The most distinctive feature of this site is an aspartate on a strand of the target, gripped in the starting model by positive side chains from both chains of the antibody. The target is a MoaD/ThiS family protein from Xanthomonadaceae, and the binder is an antibody Fv. Every structure and every verdict below was computed, and no experiment stands behind any of them.

Target sequence: MDRKEDGAAASAPSLADVVVLIPSGLRRFTGQAGSVDVQAETVGQALRLISDQYPLLRTQMFAGDQQLRRFINVFLNSKDIRFLQQEQTPLRPQDVITILPAIAGG
Starting design, heavy and light variable domains: VH: QVQLQQSGPDVVRPGVSVKISCKGSGYDFTLYSIHWVKQSHAKSLEWIGVIFPIPDPTKYNQKFKGKAAITVDKSSSTAYLELARLTSEDSAIYYCASKDGDGTMAYWGQGTSVTVSS VL: DIVLTQSPATLSVTPGDSVSLSCRASQTISDNLHWYQQKSHESPRLLIKYATTLESGIPSRFSGSGSGTDFTLSINSVETEDFGMYFCQQVNSRPLTFGAGTKLELK

This is the structural model for those sequences.
Amino acid sequence: MDRKEDGAAASAPSLADVVVLIPSGLRRFTGQAGSVDVQAETVGQALRLISDQYPLLRTQMFAGDQQLRRFINVFLNSKDIRFLQQEQTPLRPQDVITILPAIAGG
Amino acid sequence: QVQLQQSGPDVVRPGVSVKISCKGSGYDFTLYSIHWVKQSHAKSLEWIGVIFPIPDPTKYNQKFKGKAAITVDKSSSTAYLELARLTSEDSAIYYCASKDGDGTMAYWGQGTSVTVSS
Amino acid sequence: DIVLTQSPATLSVTPGDSVSLSCRASQTISDNLHWYQQKSHESPRLLIKYATTLESGIPSRFSGSGSGTDFTLSINSVETEDFGMYFCQQVNSRPLTFGAGTKLELK
Repeated sequence: MDRKEDGAAASAPSLADVVVLIPSGLRRFTGQAGSVDVQAETVGQALRLISDQYPLLRTQMFAGDQQLRRFINVFLNSKDIRFLQQEQTPLRPQDVITILPAIAGG
Repeated sequence: QVQLQQSGPDVVRPGVSVKISCKGSGYDFTLYSIHWVKQSHAKSLEWIGVIFPIPDPTKYNQKFKGKAAITVDKSSSTAYLELARLTSEDSAIYYCASKDGDGTMAYWGQGTSVTVSS
Repeated sequence: DIVLTQSPATLSVTPGDSVSLSCRASQTISDNLHWYQQKSHESPRLLIKYATTLESGIPSRFSGSGSGTDFTLSINSVETEDFGMYFCQQVNSRPLTFGAGTKLELK
């Protein structure tokens, strides 16, 4: 068998198929999509892929220096990534990324 | 402390529908995805689909499209599985399950038995 | 759909025996495989996540190994409470799929 995927997958970079949930207040920037499937290795990578696909969403999520706006919260499987590795947080297949604009006070 | 409590067993006639509930407690129910799983015999488990927390979209196993409808009532912390046009093939135990923060289905309801009897 | 083939279908053992249960995937799934135990009339219980990581509260006699397509659940010195069904599940791709299970029973 000469497939590249036999057993050797443990030694190769692994992209994960994940879903990014888009809150109702941002859906006008994704053509009303409530979720977007992406393939990425990290949370930051997934956010950038979504932003490249939806430029109007990019302006809502990122400042001009590609820094995530402070009022944008990002969750991985219901954990805030600020308590993980931030944008470097690794992804696994079928992970769920949730984008939520914050209201101050939390 | 995390609990998923499902509705009791149903015995129904062919051709009708049934709606199974799954009430969550011990955590913020709307922050976790809820999966539904069918067990047709003690051995056979099939993933039906998932409803995600805010803003609550669903993804289905293609096999169950047109058969299953997954919904959530956020105010009661309850997810629902509706099964339509029941046949004997739908007789099974149905489980709800929730991911934990590590992304694995660690929390399971007790199961709801559905028996389709003529 | 990714098919998971579990073997053997039934494994009859005496308490104290050490056993291995196999799960083989129809295509590579990296380490995206979980193991569950299901005792009679109970819900599935997560044992091993991501092929090798023991879930909190699970006895250390359980272990998992493998990656890619070939995975093993090992039980070192089976105890009487271990009898029941064991399922593998892949979470690499939707639809999520389960193996048909291995029944571990008293010899």

Residues are numbered sequentially along each chain. The aspartate is D37 of the target, salt-bridged at the start by heavy K59 and light R94. Beside it lies a greasy strip, including target V19, L21, V96 and L100, where heavy F52 sat. Target R27 and R92 add positive charge, the latter paired with light D31. Target N77, S78 and Q94 offer polar groups to the heavy chain's third loop. Each round tested one or two swaps on the parent, the best design so far.

## Round 1: heavy S33N and P55F

Heavy S33N and P55F were made together in the starting design. The pair was predicted to be helpful, and it became the new parent. P55 had touched target L21 and R27. F55 spread over L21, I22, P23, T98 and L100, and its backbone hydrogen-bonded to R27. N33, where serine had made no steady contact, only grazed V96. Heavy Y32 lost S78, and heavy D102 lost its salt bridge with K79. A large aromatic ring probably suits this greasy patch better than a small proline, though the two swaps were never separated.

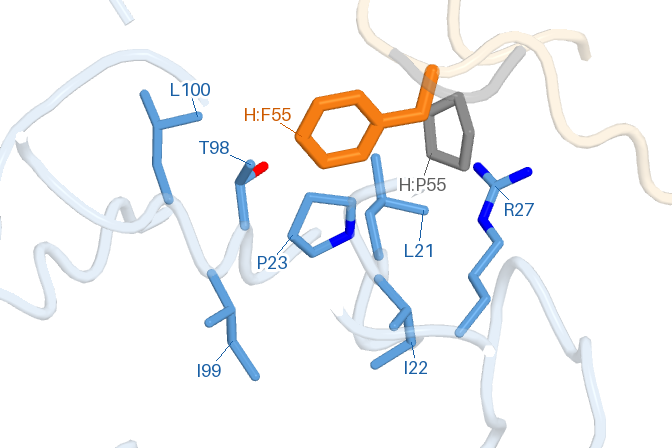
Close-up of heavy P55F, with the old side chain in gray, the new one in orange and target residues L21, I22, P23, R27, T98, I99 and L100 in blue. Only one of the repeated predictions is pictured each time, with dashes for its possible hydrogen bonds; the text counts only contacts that most of the models share.

## Round 2: light R94Y

Light R94Y replaced a charged residue in the third light-chain loop with a neutral aromatic one. It was predicted to be very harmful, and the parent stayed. R94 had formed a salt bridge with target D37 and a hydrogen bond to Q94. With Y94 the model could not settle on a trustworthy placement, so there are no new contacts to interpret. The likely problem is that tyrosine has no positive charge to offer D37.

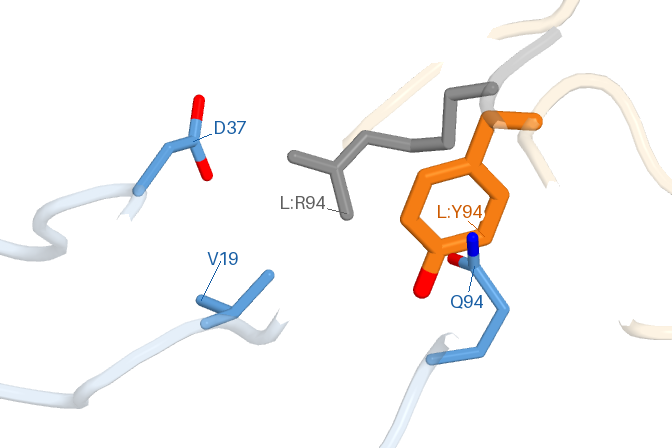
Close-up of light R94Y, with target residues V19, D37 and Q94.

## Round 3: light R94N

Light R94N put a short, neutral, polar side chain at the same position. The modelled interface deteriorated badly, so the parent was kept. N94 still hydrogen-bonded to target Q94, but the salt bridge with D37 was gone. Heavy K59 also gave up its hydrogen bond to S35 and leaned on V19 instead, while the backbone bond from heavy G101 to N77 disappeared. Keeping the Q94 bond was evidently not enough, which again suggests that the charge facing D37 matters.

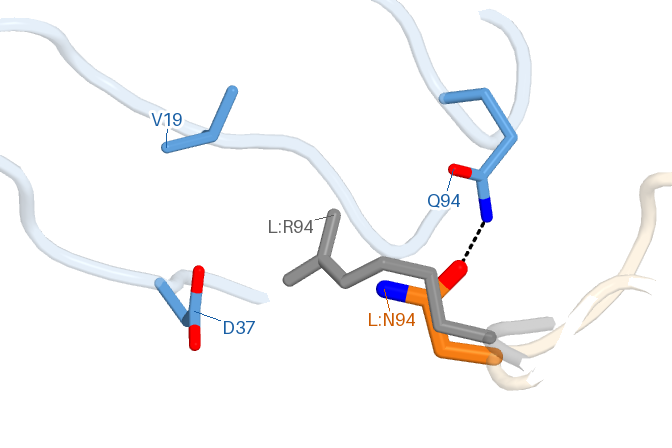
Close-up of light R94N, with target residues V19, D37 and Q94.

## Round 4: heavy F52N

Heavy F52N exchanged an aromatic side chain in the second heavy-chain loop for a polar one. It was predicted to be very harmful and was not carried forward. F52 had nestled against target V19, L21 and V96, all hydrophobic. N52 yielded no reliable pose, so its own contacts cannot be read. An amide is a poor match for three greasy neighbours, and that is the simplest inference.

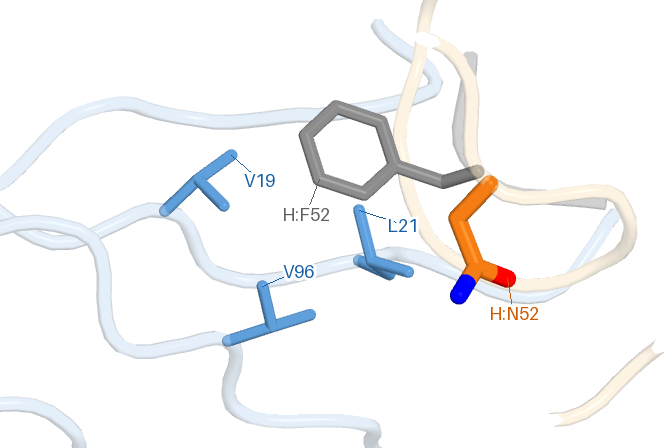
Close-up of heavy F52N, the variant laid onto the earlier design's pose, with target residues V19, L21 and V96.

## Round 5: heavy D102G

Heavy D102G removed a charged side chain from the third heavy-chain loop. This swap was predicted to be helpful and became part of the parent. D102 had made no steady contact since losing K79 in the first round. G102 formed a backbone-to-backbone hydrogen bond with target Q94, and the backbone of light V91 also bonded to Q94. Heavy D100 now rested against N77, while heavy L31 left S78 and heavy G101 lost its backbone bond to N77. Glycine's small size may have let the loop come close enough to Q94.

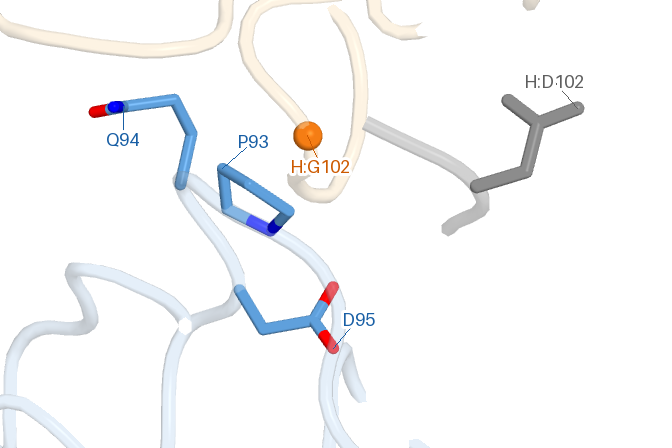
Close-up of heavy D102G, the old binder laid onto the new pose, with target residues P93, Q94 and D95.

## Round 6: heavy D100A and light S93D

Heavy D100A and light S93D were introduced together. The modelled interface deteriorated, and the parent held. A100 still lay against target N77, as D100 had. S93 had only brushed D17 and Q94, whereas D93 placed a negative charge near the like-charged D17. The backbone bond from light V91 to Q94 was lost, though heavy L31 regained S78. Repulsion at D17 is one possible cause, but the contacts do not show which swap did the damage.

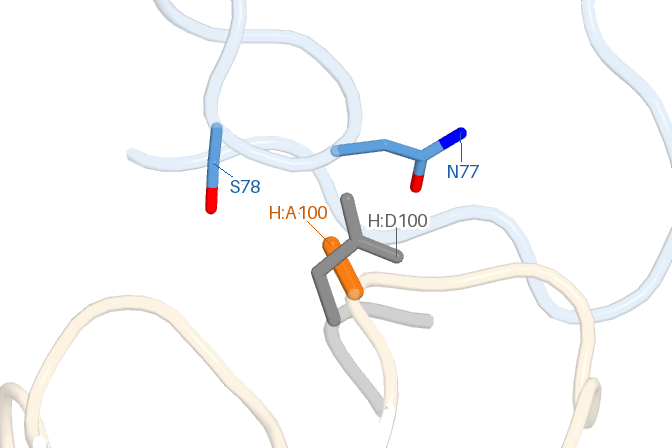
Close-up of heavy D100A, with target residues N77 and S78.

## Round 7: heavy G101D

Heavy G101D added an acidic side chain to the third heavy-chain loop. It was predicted to be helpful, and the parent now carried it. G101 had skimmed target N77, Q94 and V96 without settling on any of them. D101 rested firmly against N77. A polar side chain beside a polar asparagine is a reasonable match, and glycine had none to offer.

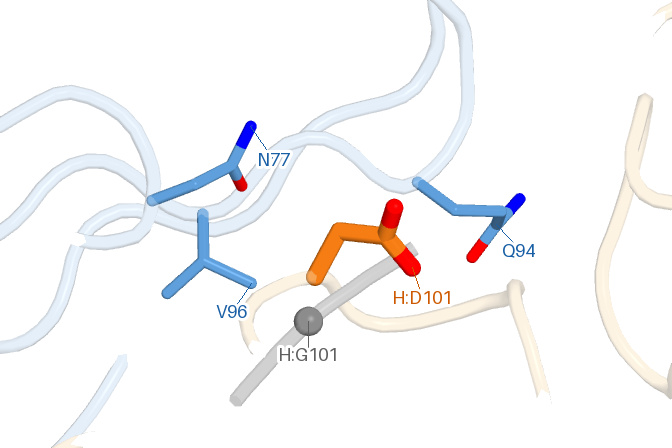
Close-up of heavy G101D, with target residues N77, Q94 and V96.

## Round 8: heavy K59H and G102F

Heavy K59H and G102F were tried as a pair. Together they were predicted to be very harmful, and neither was kept. H59 retained the hydrogen bond to target S35 and gained V19, but lost the salt bridge with D37. F102 gave up the backbone pairing with Q94 for a glancing touch on N77 and K79. Light V91 and L96 also let go of Q94, and heavy D100 lost its hydrogen bond to S78. New contacts from heavy Y32 and D101 to S78, and from D101 to K79, did not compensate. Weaker charge at D37 and added bulk near Q94 could both have contributed.

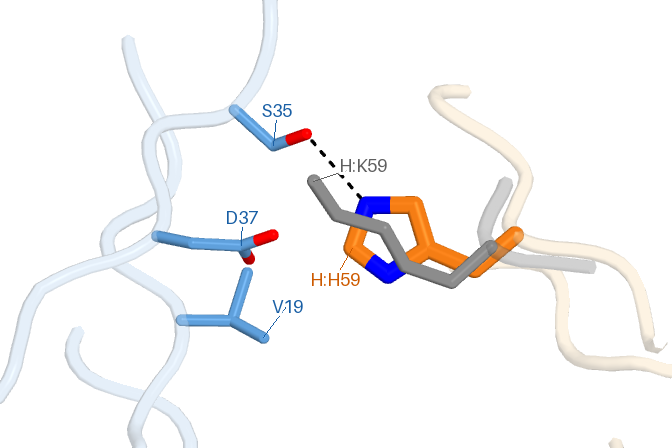
Close-up of heavy K59H, with target residues V19, S35 and D37.

## Round 9: heavy G103L

Heavy G103L put a bulky hydrophobic residue next to G102. The modelled interface deteriorated sharply, leaving the parent unchanged. G103 had just grazed target Q94, while L103 pressed against N77. In exchange, the backbone bonds from heavy G102 and light V91 to Q94 vanished, as did the hydrogen bond from heavy D100 to S78. Leucine's size probably disturbed a loop that needs to sit close.

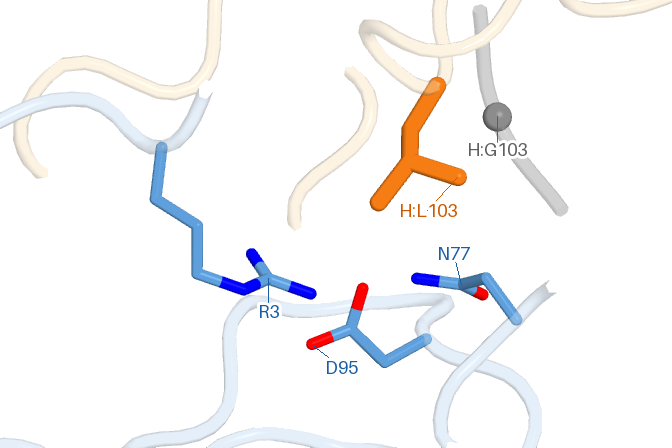
Close-up of heavy G103L, the old binder laid onto the new pose, with target residues R3, N77 and D95.

## Round 10: heavy P53I

Heavy P53I changed a residue in the second heavy-chain loop. It was predicted to be harmless, with no meaningful difference either way, so the parent stayed. Neither P53 nor I53 made a steady contact with the target. A side chain that meets nothing has little to gain or lose by changing.

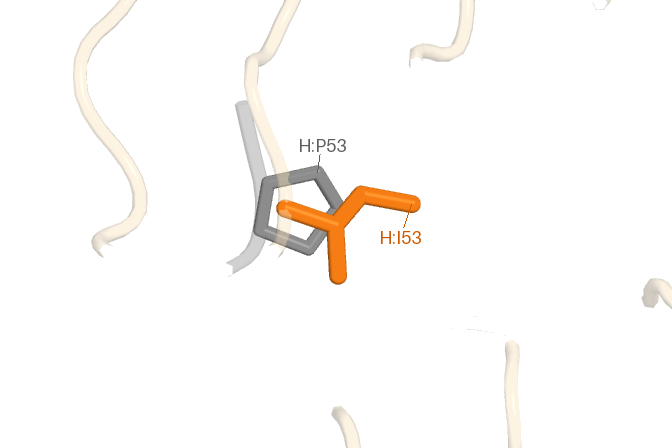
Close-up of heavy P53I, with no target residue close enough to be drawn.

## Round 11: heavy F52V

Heavy F52V kept position 52 hydrophobic but made it much smaller. It was predicted to be very harmful, and F52 remained. V52 still met target L21 and V96 but no longer reached V19. Nearby, heavy F55 lost its backbone bond to R27, and heavy P57 moved off G34 and S35 onto L21. Heavy I54 picked up L100. Greasiness alone seems insufficient here; the site probably needs the size of the ring as well.

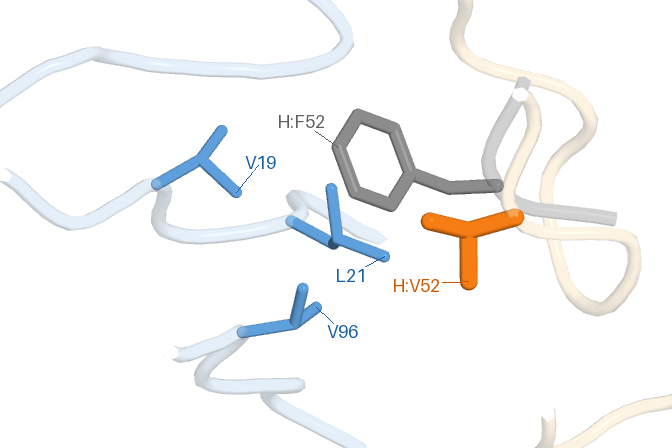
Close-up of heavy F52V, with target residues V19, L21 and V96.

## Round 12: light R94Y

Light R94Y was tried again, now on a parent with a different third heavy-chain loop. It was again predicted to be very harmful and was left behind. This time the model placed the tyrosine clearly: Y94 lay against target Q94, but the salt bridge from R94 to D37 was missing. Heavy K59 lost its hydrogen bond to S35, and light V91 and L96 lost their contacts with Q94. Aromatic contact apparently could not stand in for positive charge.

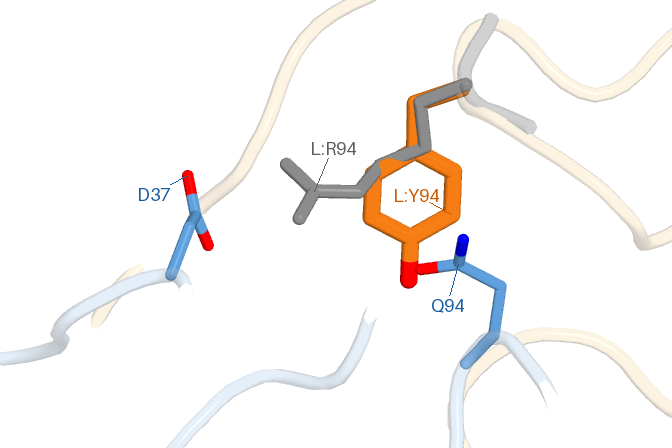
Close-up of light R94Y, with target residues D37 and Q94.

## Round 13: light K49R

Light K49R exchanged one positive framework residue for another. The modelled interface deteriorated, and K49 stayed. K49 had barely met target D6, and R49 had no steady contact at all. Elsewhere, heavy D100 lost its hydrogen bond to S78 and heavy G102 its backbone pairing with Q94. Since the charge was preserved, charge cannot explain the result, and the contacts do not reveal how this position affected the heavy chain.

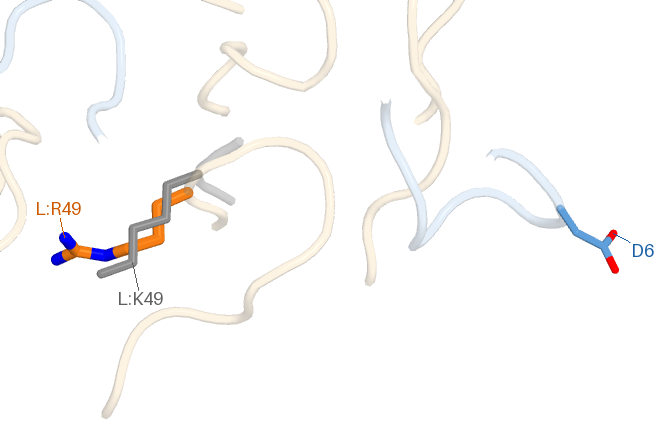
Close-up of light K49R, with target residue D6.

## Round 14: heavy D101H

Heavy D101H replaced the acid gained in round 7 with a ring. It was predicted to be harmful, so D101 was retained. H101 rested against target N77 just as D101 had, so that contact cannot account for the loss. Heavy D100 lost its hydrogen bond to S78, heavy I54 left T98 and heavy P57 left G34. The bulkier ring may fit this close-packed loop less well.

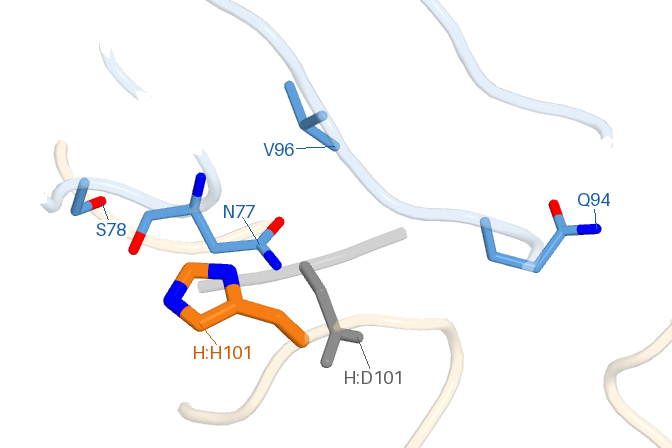
Close-up of heavy D101H, with target residues N77, S78, Q94 and V96.

## Round 15: heavy I54M and light Y50W

Heavy I54M and light Y50W were made together. The pair was predicted to be harmful, and the parent was unchanged. I54 had sat against target T98, while M54 made only faint contact with L21 and T98. W50 kept the contact with R92 that Y50 had made. The weakened contact at position 54 is the visible change, but the two swaps were not tested apart.

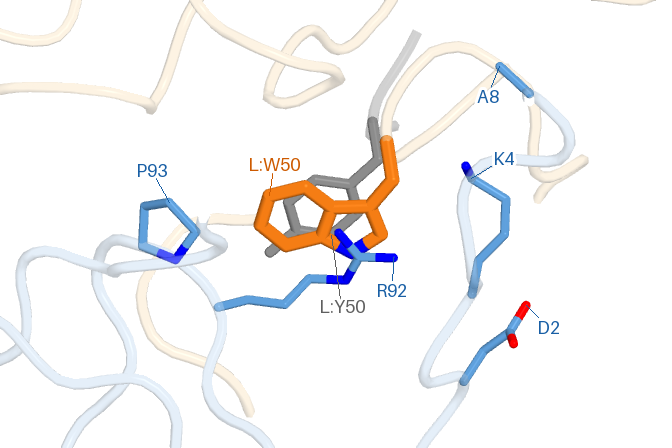
Close-up of light Y50W, with target residues D2, K4, A8, R92 and P93.

## Round 16: light S93E

Light S93E placed an acid where S93D had been tried in round 6. Alone, it was predicted to be harmless, and the parent stayed as it was. Like S93, E93 only brushed target D17 and Q94. An acid near D17 was therefore tolerated, so negative charge alone does not explain the earlier pair's poor showing.

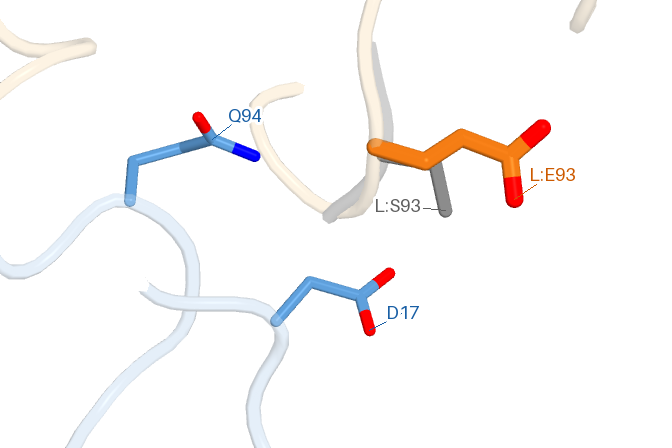
Close-up of light S93E, with target residues D17 and Q94.

## Round 17: heavy G102F

Heavy G102F was tested without K59H this time. It was predicted to be harmful, and G102 was kept. The backbone pairing with target Q94 disappeared, and F102 found no steady contact to replace it. A bulky ring probably keeps the loop from approaching Q94 as glycine does.

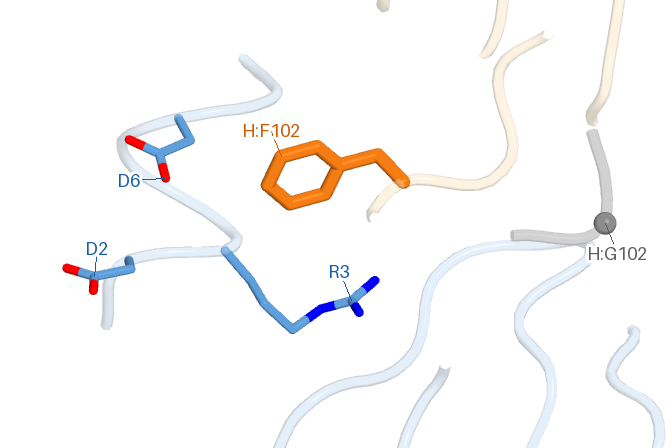
Close-up of heavy G102F, the old binder laid onto the new pose, with target residues D2, R3 and D6.

## The final design

The best design was the parent from round 7, carrying heavy S33N, P55F, G101D and D102G on an unchanged light chain. Its interface was predicted to be far better than the starting one, and the model placed it with confidence.

Final design, heavy and light variable domains: VH: QVQLQQSGPDVVRPGVSVKISCKGSGYDFTLYNIHWVKQSHAKSLEWIGVIFPIFDPTKYNQKFKGKAAITVDKSSSTAYLELARLTSEDSAIYYCASKDDGGTMAYWGQGTSVTVSS VL: DIVLTQSPATLSVTPGDSVSLSCRASQTISDNLHWYQQKSHESPRLLIKYATTLESGIPSRFSGSGSGTDFTLSINSVETEDFGMYFCQQVNSRPLTFGAGTKLELK

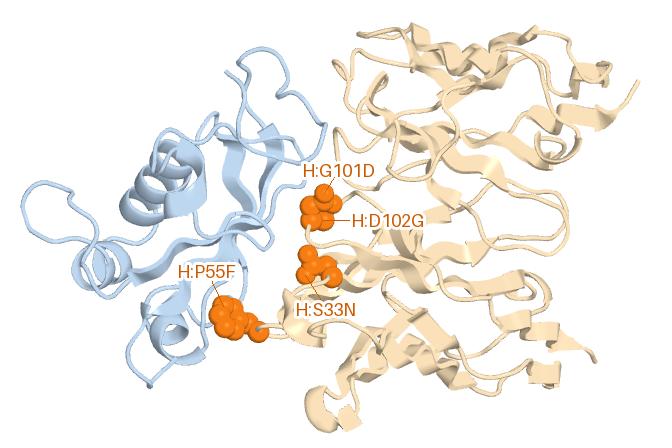
The whole final complex, with the target in pale blue, the binder in pale orange and the side chains that differ from the start as orange spheres.

## What this target wants from a binder

The predictions favored positive charge facing target D37. Light R94 was the clearest case, since neither asparagine nor tyrosine could replace it. Heavy K59 made the same salt bridge, but its swap was tested only alongside G102F, so its own weight is uncertain.

The greasy strip called for large hydrophobic side chains. Heavy F52 needed both its character and its size, as asparagine and valine each failed. F55 covered much of the neighbouring patch, though its benefit was never separated from that of N33. Isoleucine at heavy 54 may also be worth keeping, with the same kind of doubt.

Near target N77 and Q94, the third heavy-chain loop was favored when compact. Glycine at 102 did better than aspartate or phenylalanine, and leucine at 103 was strongly disfavored. Aspartate at 101 was preferred to glycine and histidine.

Light K49 was best left alone, for reasons the contacts do not show. Heavy 53 tolerated isoleucine and light 93 tolerated glutamate, so neither seems to carry the interface. Above all, the predictions advise against neutralizing light R94, shrinking or polarizing heavy F52, and adding bulk at heavy 102 or 103.